# Editing a minibinder against RPB7

The target was DNA-directed RNA polymerase II subunit RPB7.

Target sequence: MFYHISLEHEILLHPRYFGPMLSDTVRQMLFTEVEGTCTGKYGFVIAVTTIDDIGSGMVQPGRGFVLYPIKYKAIVFRPFKGEVLDAIVSQVNKIGLFCEIGPMQCFISRHVSRATGLGSRLFFLVF

Starting binder sequence: MIKYEVEDYGDSLEFIMRGENPVLQVFYEKKSKGFVVMQLNKIELTEEDILYVEKVIKQVVKENQ

Structure prediction before any mutation:
């Protein structure tokens, strides 16, 4: 199941990245560090949607690295057994179907027995 | 060769292709040999990715029995 939830993450910023592009750098680091990860508690982070707060930087002991607490929202995927997913077919291909389940792309091969279609919609049972 | 954590449900397998781009969750049905691939990050899923997944499934099935 997909959830749009509020999350927190800490970015450790190297001094070489200080400057007018700080916001862009922090944003890219956040995407790189959280997207495609699994926290066990919240499932898989699919995509960051908003950055709600970039907190005050905390200078760390040593060479001046700064720790930024970030509050953000993301779409997360946490499938559970027996869940039925509603997919919209976006492309029919010789090897199978490319589909969309909310913000997520998926592919269903030709022989999947747990998928059933009606027009351009497909219902898929999570194993 | 990258090793994946595989969940075996008896009639199906599940694993996640972490540390690659795109990051993909794969479900494989043992009887039909069909599979479903789900995107877990915002990298476009292409036919080339699917062909690679087929190769990975072959290795995972061989190693997992």
């Amino acid at each position: 199941m997909f959830y749009h939830i509020s999350l927190e993450h800490e970015i450790l910023l190297h001094p070489r990245y200080f400057g007018p592009m700080l916001s862009d750098t922090v944003r890219q680091m956040l995407f790189t560090e959280v997207e495609g990860t699994c926290t066990g508690k919240y499932g898989f982070v699919i995509a960051v949607t908003t950055i709600d707060d970039i907190g005050s930087g905390m200078v760390q002991p040593g060479r001046g690295f700064v720790l930024y607490p970030i509050k953000y929202k993301a779409i997360v995927f946490r499938p559970f057994k027996g869940e039925v997913l509603d997919a919209i077919v976006s492309q029919v291909n010789k090897i199978g179907l490319f589909c969309e389940i909310g913000p997520m792309q998926c592919f269903i091969s030709r022989h999947v027995s747990r998928a059933t279609g009606l027009g351009s919609r497909l219902f898929f049972l999570v194993f | 060769m990258i090793k994946y954590e595989v969940e075996d449900y008896g009639d199906s397998l599940e694993f996640i292709m972490r540390g690659e781009n795109p990051v993909l969750q794969v479900f494989y049905e043992k009887k039909s040999k069909g599979f479903v691939v789900m995107q877990l990050n915002k990298i476009e899923l292409t036919e080339e990715d699917i062909l690679y997944v087929e190769k990975v499934i072959k290795q995972v099935v061989k190693e997992n029995q």

All structures and outcomes here were predicted by computation, and none was tested experimentally.

## Design 1

The paired edits R18K and V36I ranked higher than the starting binder and gave the new parent sequence. In a binder loop, R18 had rested against target T37, whereas K18 found no steady partner. On strand 4, I36 kept the valine's contact with target F124 but exchanged I108 and V112 for F127. Since the edits came together, neither could be credited alone.

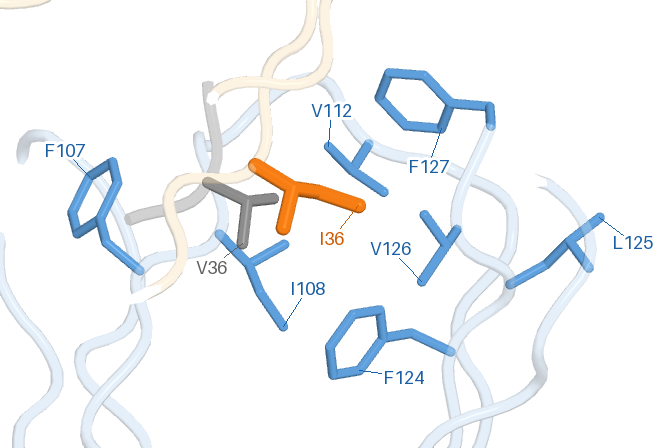
V36I, with the old side chain in gray, the new one in orange, and target residues including I108, V112, F124 and F127 in blue. The close-ups each come from a single predicted structure, whose polar contacts are dashed; the description keeps to bonds found in a majority of the models.

## Design 2

I50Y, in helix 1, was inferior to the parent sequence by the score and was dropped. Isoleucine had lain against target I95, F98 and F107, while tyrosine retained only the two phenylalanines. This hydrophobic patch probably accommodated a compact aliphatic group better than a large ring with a polar tip.

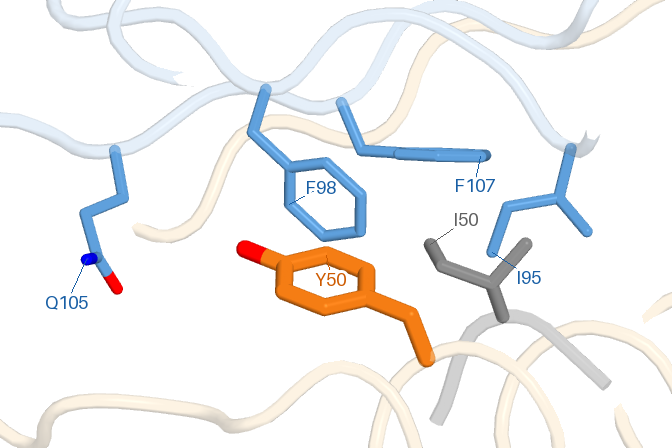
I50Y beside target I95, F98, Q105 and F107.

## Design 3

M38V left the ranking about the same, so methionine stayed. From strand 4, it had reached target P79, L85 and F124; the shorter valine met F77 and P79. Valine's preference for strands may have offset its reduced reach.

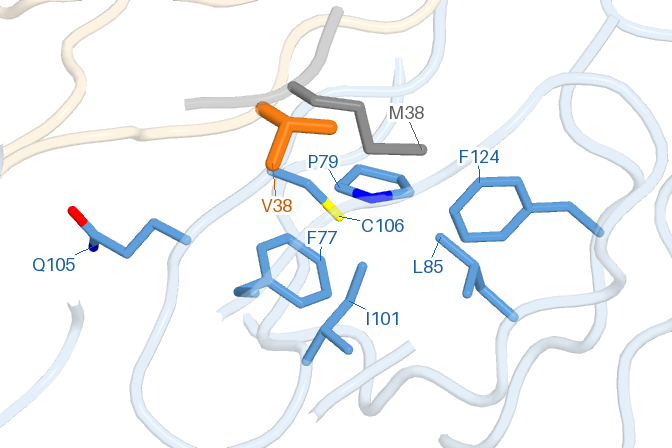
M38V among target residues including F77, P79, L85 and F124.

## Design 4

M38F proved superior by the score and entered the parent sequence. Phenylalanine preserved the methionine's contacts with target P79, L85 and F124 and added F77, I101, C106 and V126. The broad, rigid ring appeared to fill a hydrophobic pocket that methionine and valine had only partly occupied.

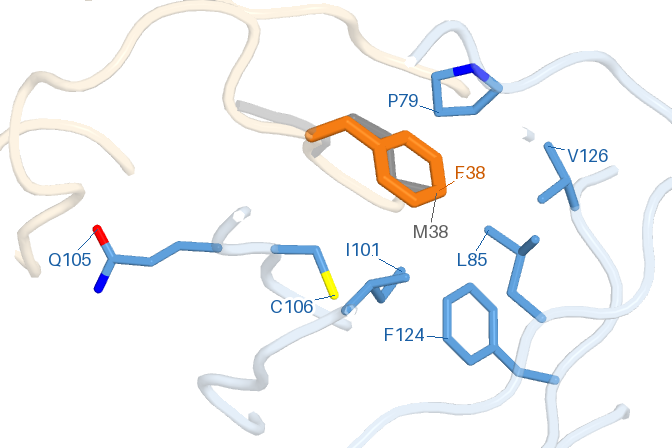
M38F with target residues including P79, L85, I101, C106, F124 and V126.

## Design 5

With K18H, the design ranked level with the parent sequence, and lysine was retained. The loop lysine had no persistent target contact, and histidine only grazed target G40, so little changed at the interface.

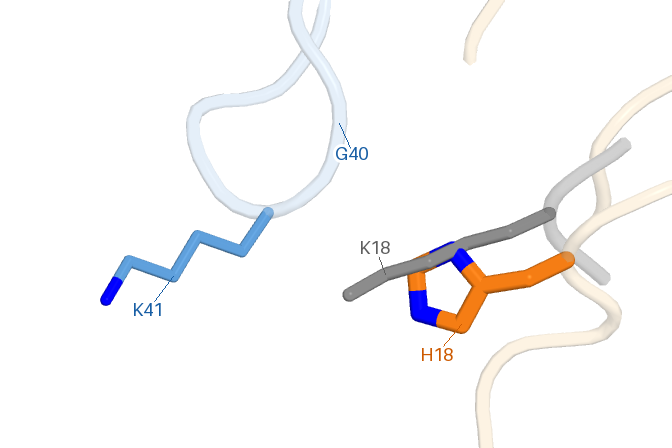
K18H near target G40 and K41.

## Design 6

The loop edit S32A made no real difference to the score and was set aside. Serine and alanine both merely brushed target H111, suggesting that the hydroxyl contributed little.

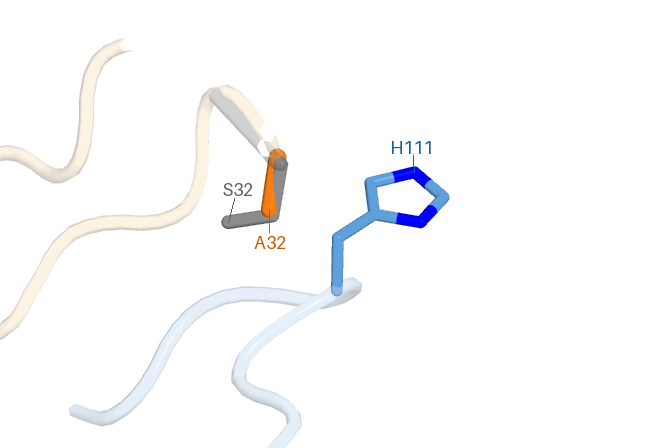
S32A next to target H111.

## Design 7

L45Y ranked neither higher nor lower and was not adopted. This loop leucine had packed against target Q105 and C106, with a hydrogen bond from its backbone to Q105. Tyrosine lay against target F98 instead, and binder Q39 lost a hydrogen bond to the target Q105 backbone. The new aromatic contact may have compensated for these losses.

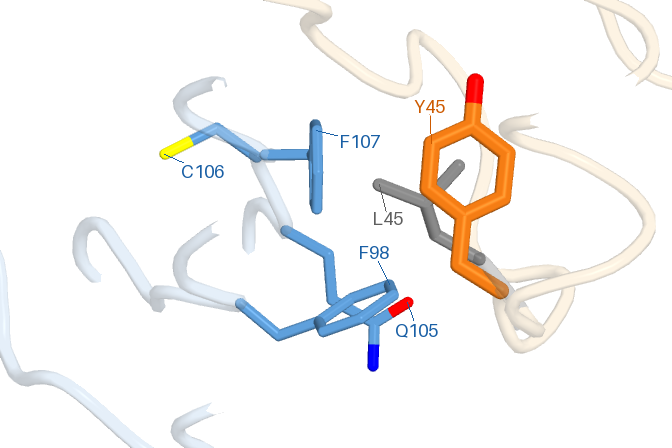
L45Y alongside target F98, Q105, C106 and F107.

## Design 8

Together, K18N and F27Y roughly tied with the parent sequence, and neither was kept. N18 made only glancing contact with target C38. On strand 3, Y27 still met target P79, V126 and F127, but traded packing against F80 and K81 for hydrogen bonds to R78 and the P79 backbone. Another aromatic ring seemed acceptable here, although tyrosine was not tested alone.

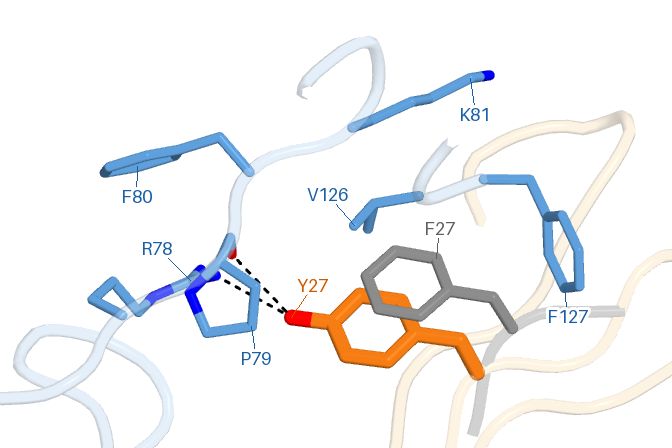
F27Y with target R78, P79, F80, K81, V126 and F127.

## Design 9

F27V ranked lower, so phenylalanine remained. Its ring had spanned target P79, F80, K81, V126 and F127, whereas valine just skimmed R114. The binder shifted on the target, and its S12 lost hydrogen bonds to target K81 and F127. The ring probably helped hold this side of the binder's sheet in place.

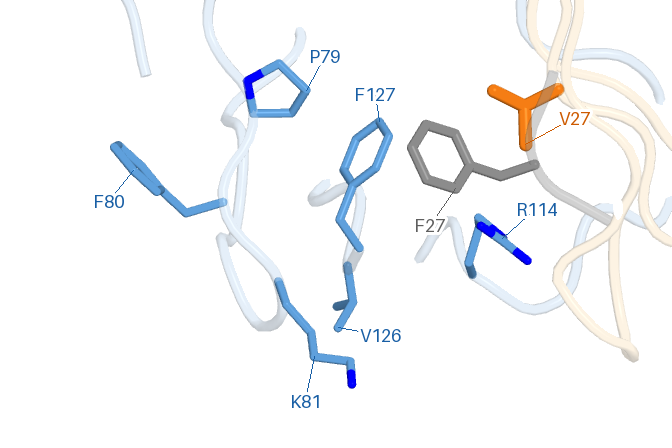
F27V with target P79, F80, K81, R114, V126 and F127.

## Design 10

By the score, S12Y on strand 2 was far inferior, and it was discarded. Tyrosine kept the hydrogen bond to the target F127 backbone but replaced the one to K81 with packing. The salt bridge between binder E14 and target R78 also disappeared, as did binder Q25's contacts with target P79. The bulky ring may have displaced its neighbours, at a cost that new hydrogen bonds from binder E29 and S32 did not repay.

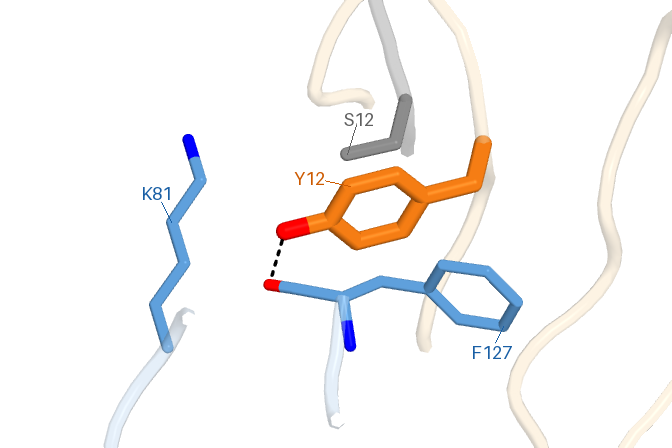
S12Y beside target K81 and F127.

## Design 11

L40A, on strand 4, scored much like the parent sequence and was not carried forward. Leucine had touched target C38, while alanine touched F44. Binder I16 meanwhile picked up target C38 and T39, which may have made up for the smaller side chain.

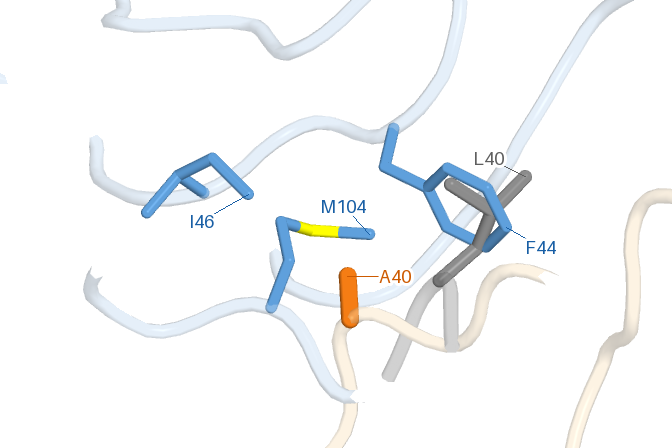
L40A near target F44, I46 and M104, with the old binder overlaid on the new pose.

## Design 12

The ranking held steady after E47Q in helix 1, and glutamate stayed. Both residues leaned on target I95, and glutamine added a hydrogen bond to target N93. That bond brought no evident benefit, perhaps because water could satisfy the same groups.

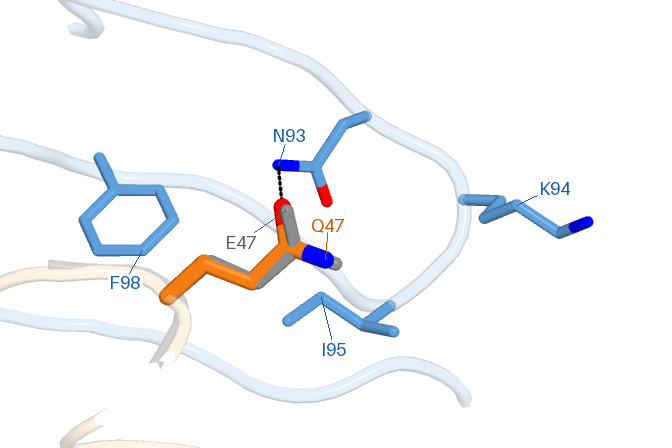
E47Q with target N93, K94, I95 and F98.

## Design 13

Combining F27I with F38M gave a design that ranked lower, and both edits were dropped. Of the former ring's target partners, I27 kept only F127. Binder M38 met target F77, M104 and F127 but lacked pocket contacts such as L85 and F124. The binder also moved, and its S12 lost both earlier hydrogen bonds. Methionine had already ranked below phenylalanine at position 38, so the share due to F27I was unclear.

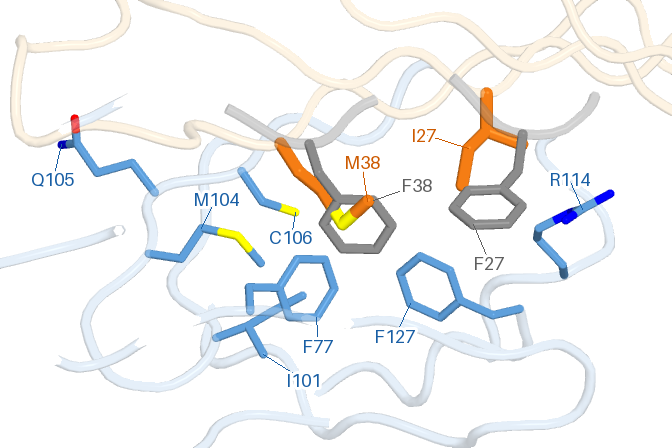
F38M and F27I among target residues including F77, M104, R114 and F127.

## Design 14

I43V was essentially neutral by the score, leaving the parent sequence unchanged. Either loop residue scarcely reached target Q105, so the missing methyl group presumably had little interface role.

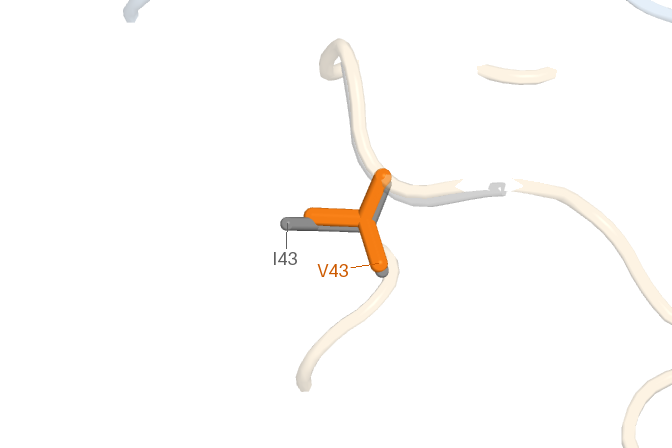
I43V, with no target residue near enough to be drawn.

## Design 15

F38T ranked far lower and was rejected. Phenylalanine had contacted the pocket lined by target F77, P79, L85, I101, C106, F124 and V126; threonine reached only M104 and C106. The binder changed position, and its S12 again lost its hydrogen bonds to target K81 and F127. A small, polar side chain probably left the hydrophobic pocket underfilled.

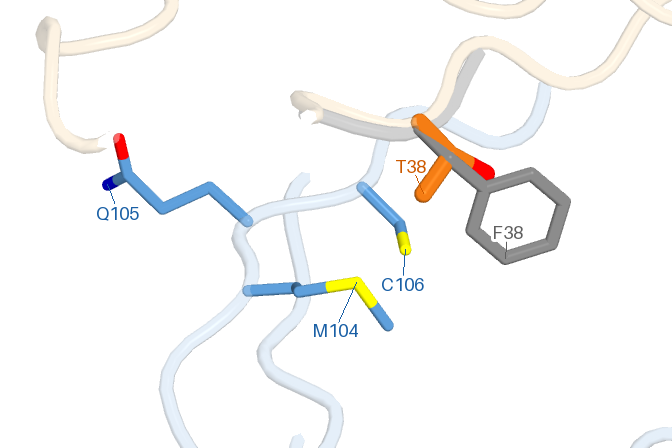
F38T near target M104, Q105 and C106, with the old binder superimposed on the new pose.

## Design 16

The loop edit V23P was superior by the score and joined the parent sequence. Proline touched target C38 just as valine had, so its own contact did not explain the gain. Elsewhere, binder E5 gained a hydrogen bond to the target G40 backbone and binder I16 settled against target C38 and T39, although binder F27 lost target F80 and K81. Proline's restricted backbone may have set the loop in a shape that favored the new contacts.

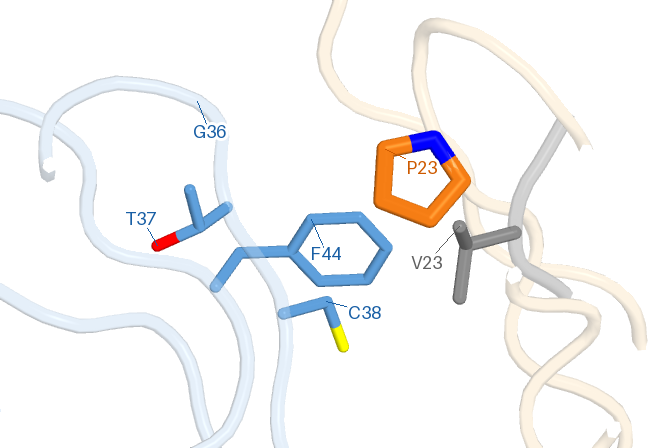
V23P beside target G36, T37, C38 and F44.

## Design 17

P23I ranked lower than the parent sequence, which kept its proline. Isoleucine made no lasting contact with target C38 or any other target residue. Binder E5 and K18 lost their hydrogen bonds to the target backbone at G40 and C38, respectively, and binder I16 left target T39. This supported the inference that proline organized the region.

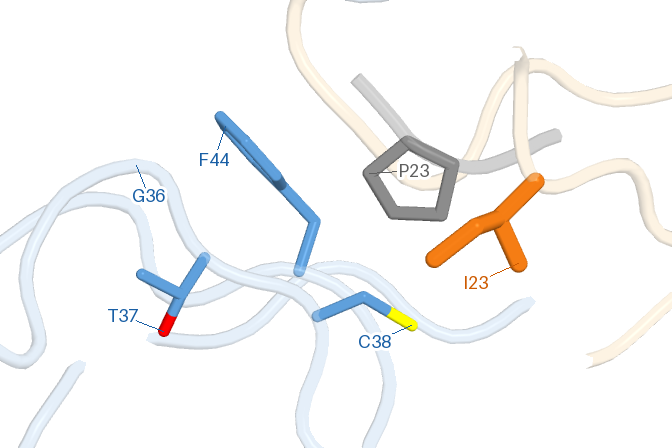
P23I beside target G36, T37, C38 and F44.

## Design 18

I16L, on strand 2, was inferior by the score and was not retained. Isoleucine had rested on target C38 and T39, while leucine found no consistent partner. The hydrogen bonds from binder E5 and K18 to the target backbone vanished too. As the two side chains are the same size, isoleucine's branching close to the backbone probably suited this strand position better.

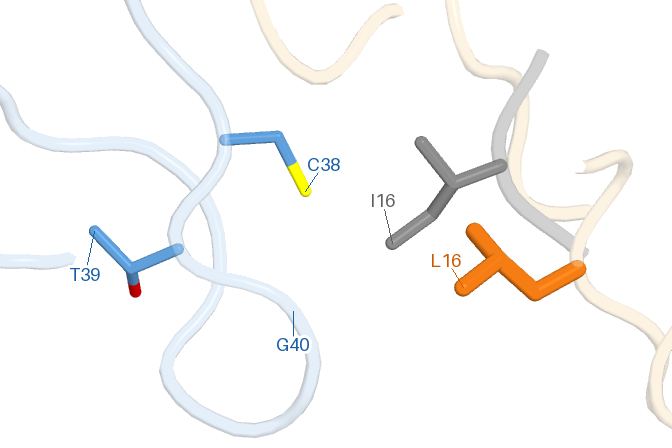
I16L near target C38, T39 and G40.

## The final design and the target's preferences

Design 16 was the best overall, carrying R18K, V23P, V36I and M38F. It ranked far higher than the starting binder, and its interface was predicted with confidence.

Final binder sequence: MIKYEVEDYGDSLEFIMKGENPPLQVFYEKKSKGFIVFQLNKIELTEEDILYVEKVIKQVVKENQ

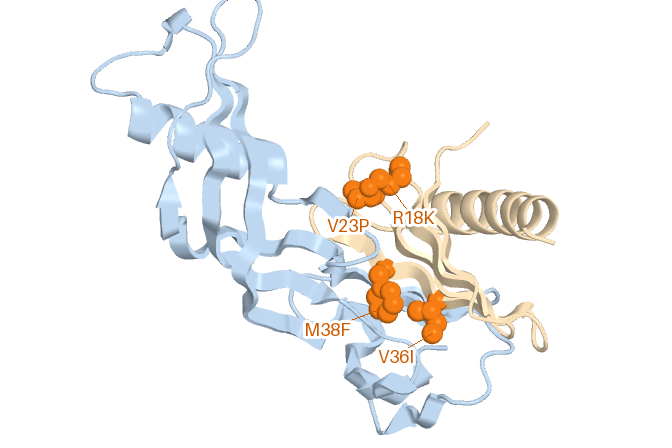
The final complex, with the target in pale blue, the binder in pale orange and side chains that differ from the start as orange spheres.

The predictions favored a binder whose strand 4 paired with a target strand, through backbone hydrogen bonds from binder F35, V37 and Q39 to target S109, F107 and Q105. On that framework, binder position 38 did best with phenylalanine, set against target F77, P79, L85, C106 and F124. Binder I36 added hydrophobic packing nearby, though its benefit was never separated from that of R18K.

Around this core, the predictions favored an aromatic ring at binder position 27, facing target P79, V126 and F127, and a small hydrogen-bonding serine at binder position 12, beside target K81. Proline at binder position 23 and isoleucine at 16 suited the target surface around C38, while isoleucine at binder position 50 suited the patch of target I95, F98 and F107.

The binder changes to avoid were a small polar residue at 38, loss of the ring at 27 or 38, bulky tyrosine at 12 or 50, isoleucine in place of proline at 23, and leucine at 16. Binder positions 18, 32, 40, 43, 45 and 47 tolerated the substitutions tried, and an added hydrogen bond did not by itself ensure a higher ranking.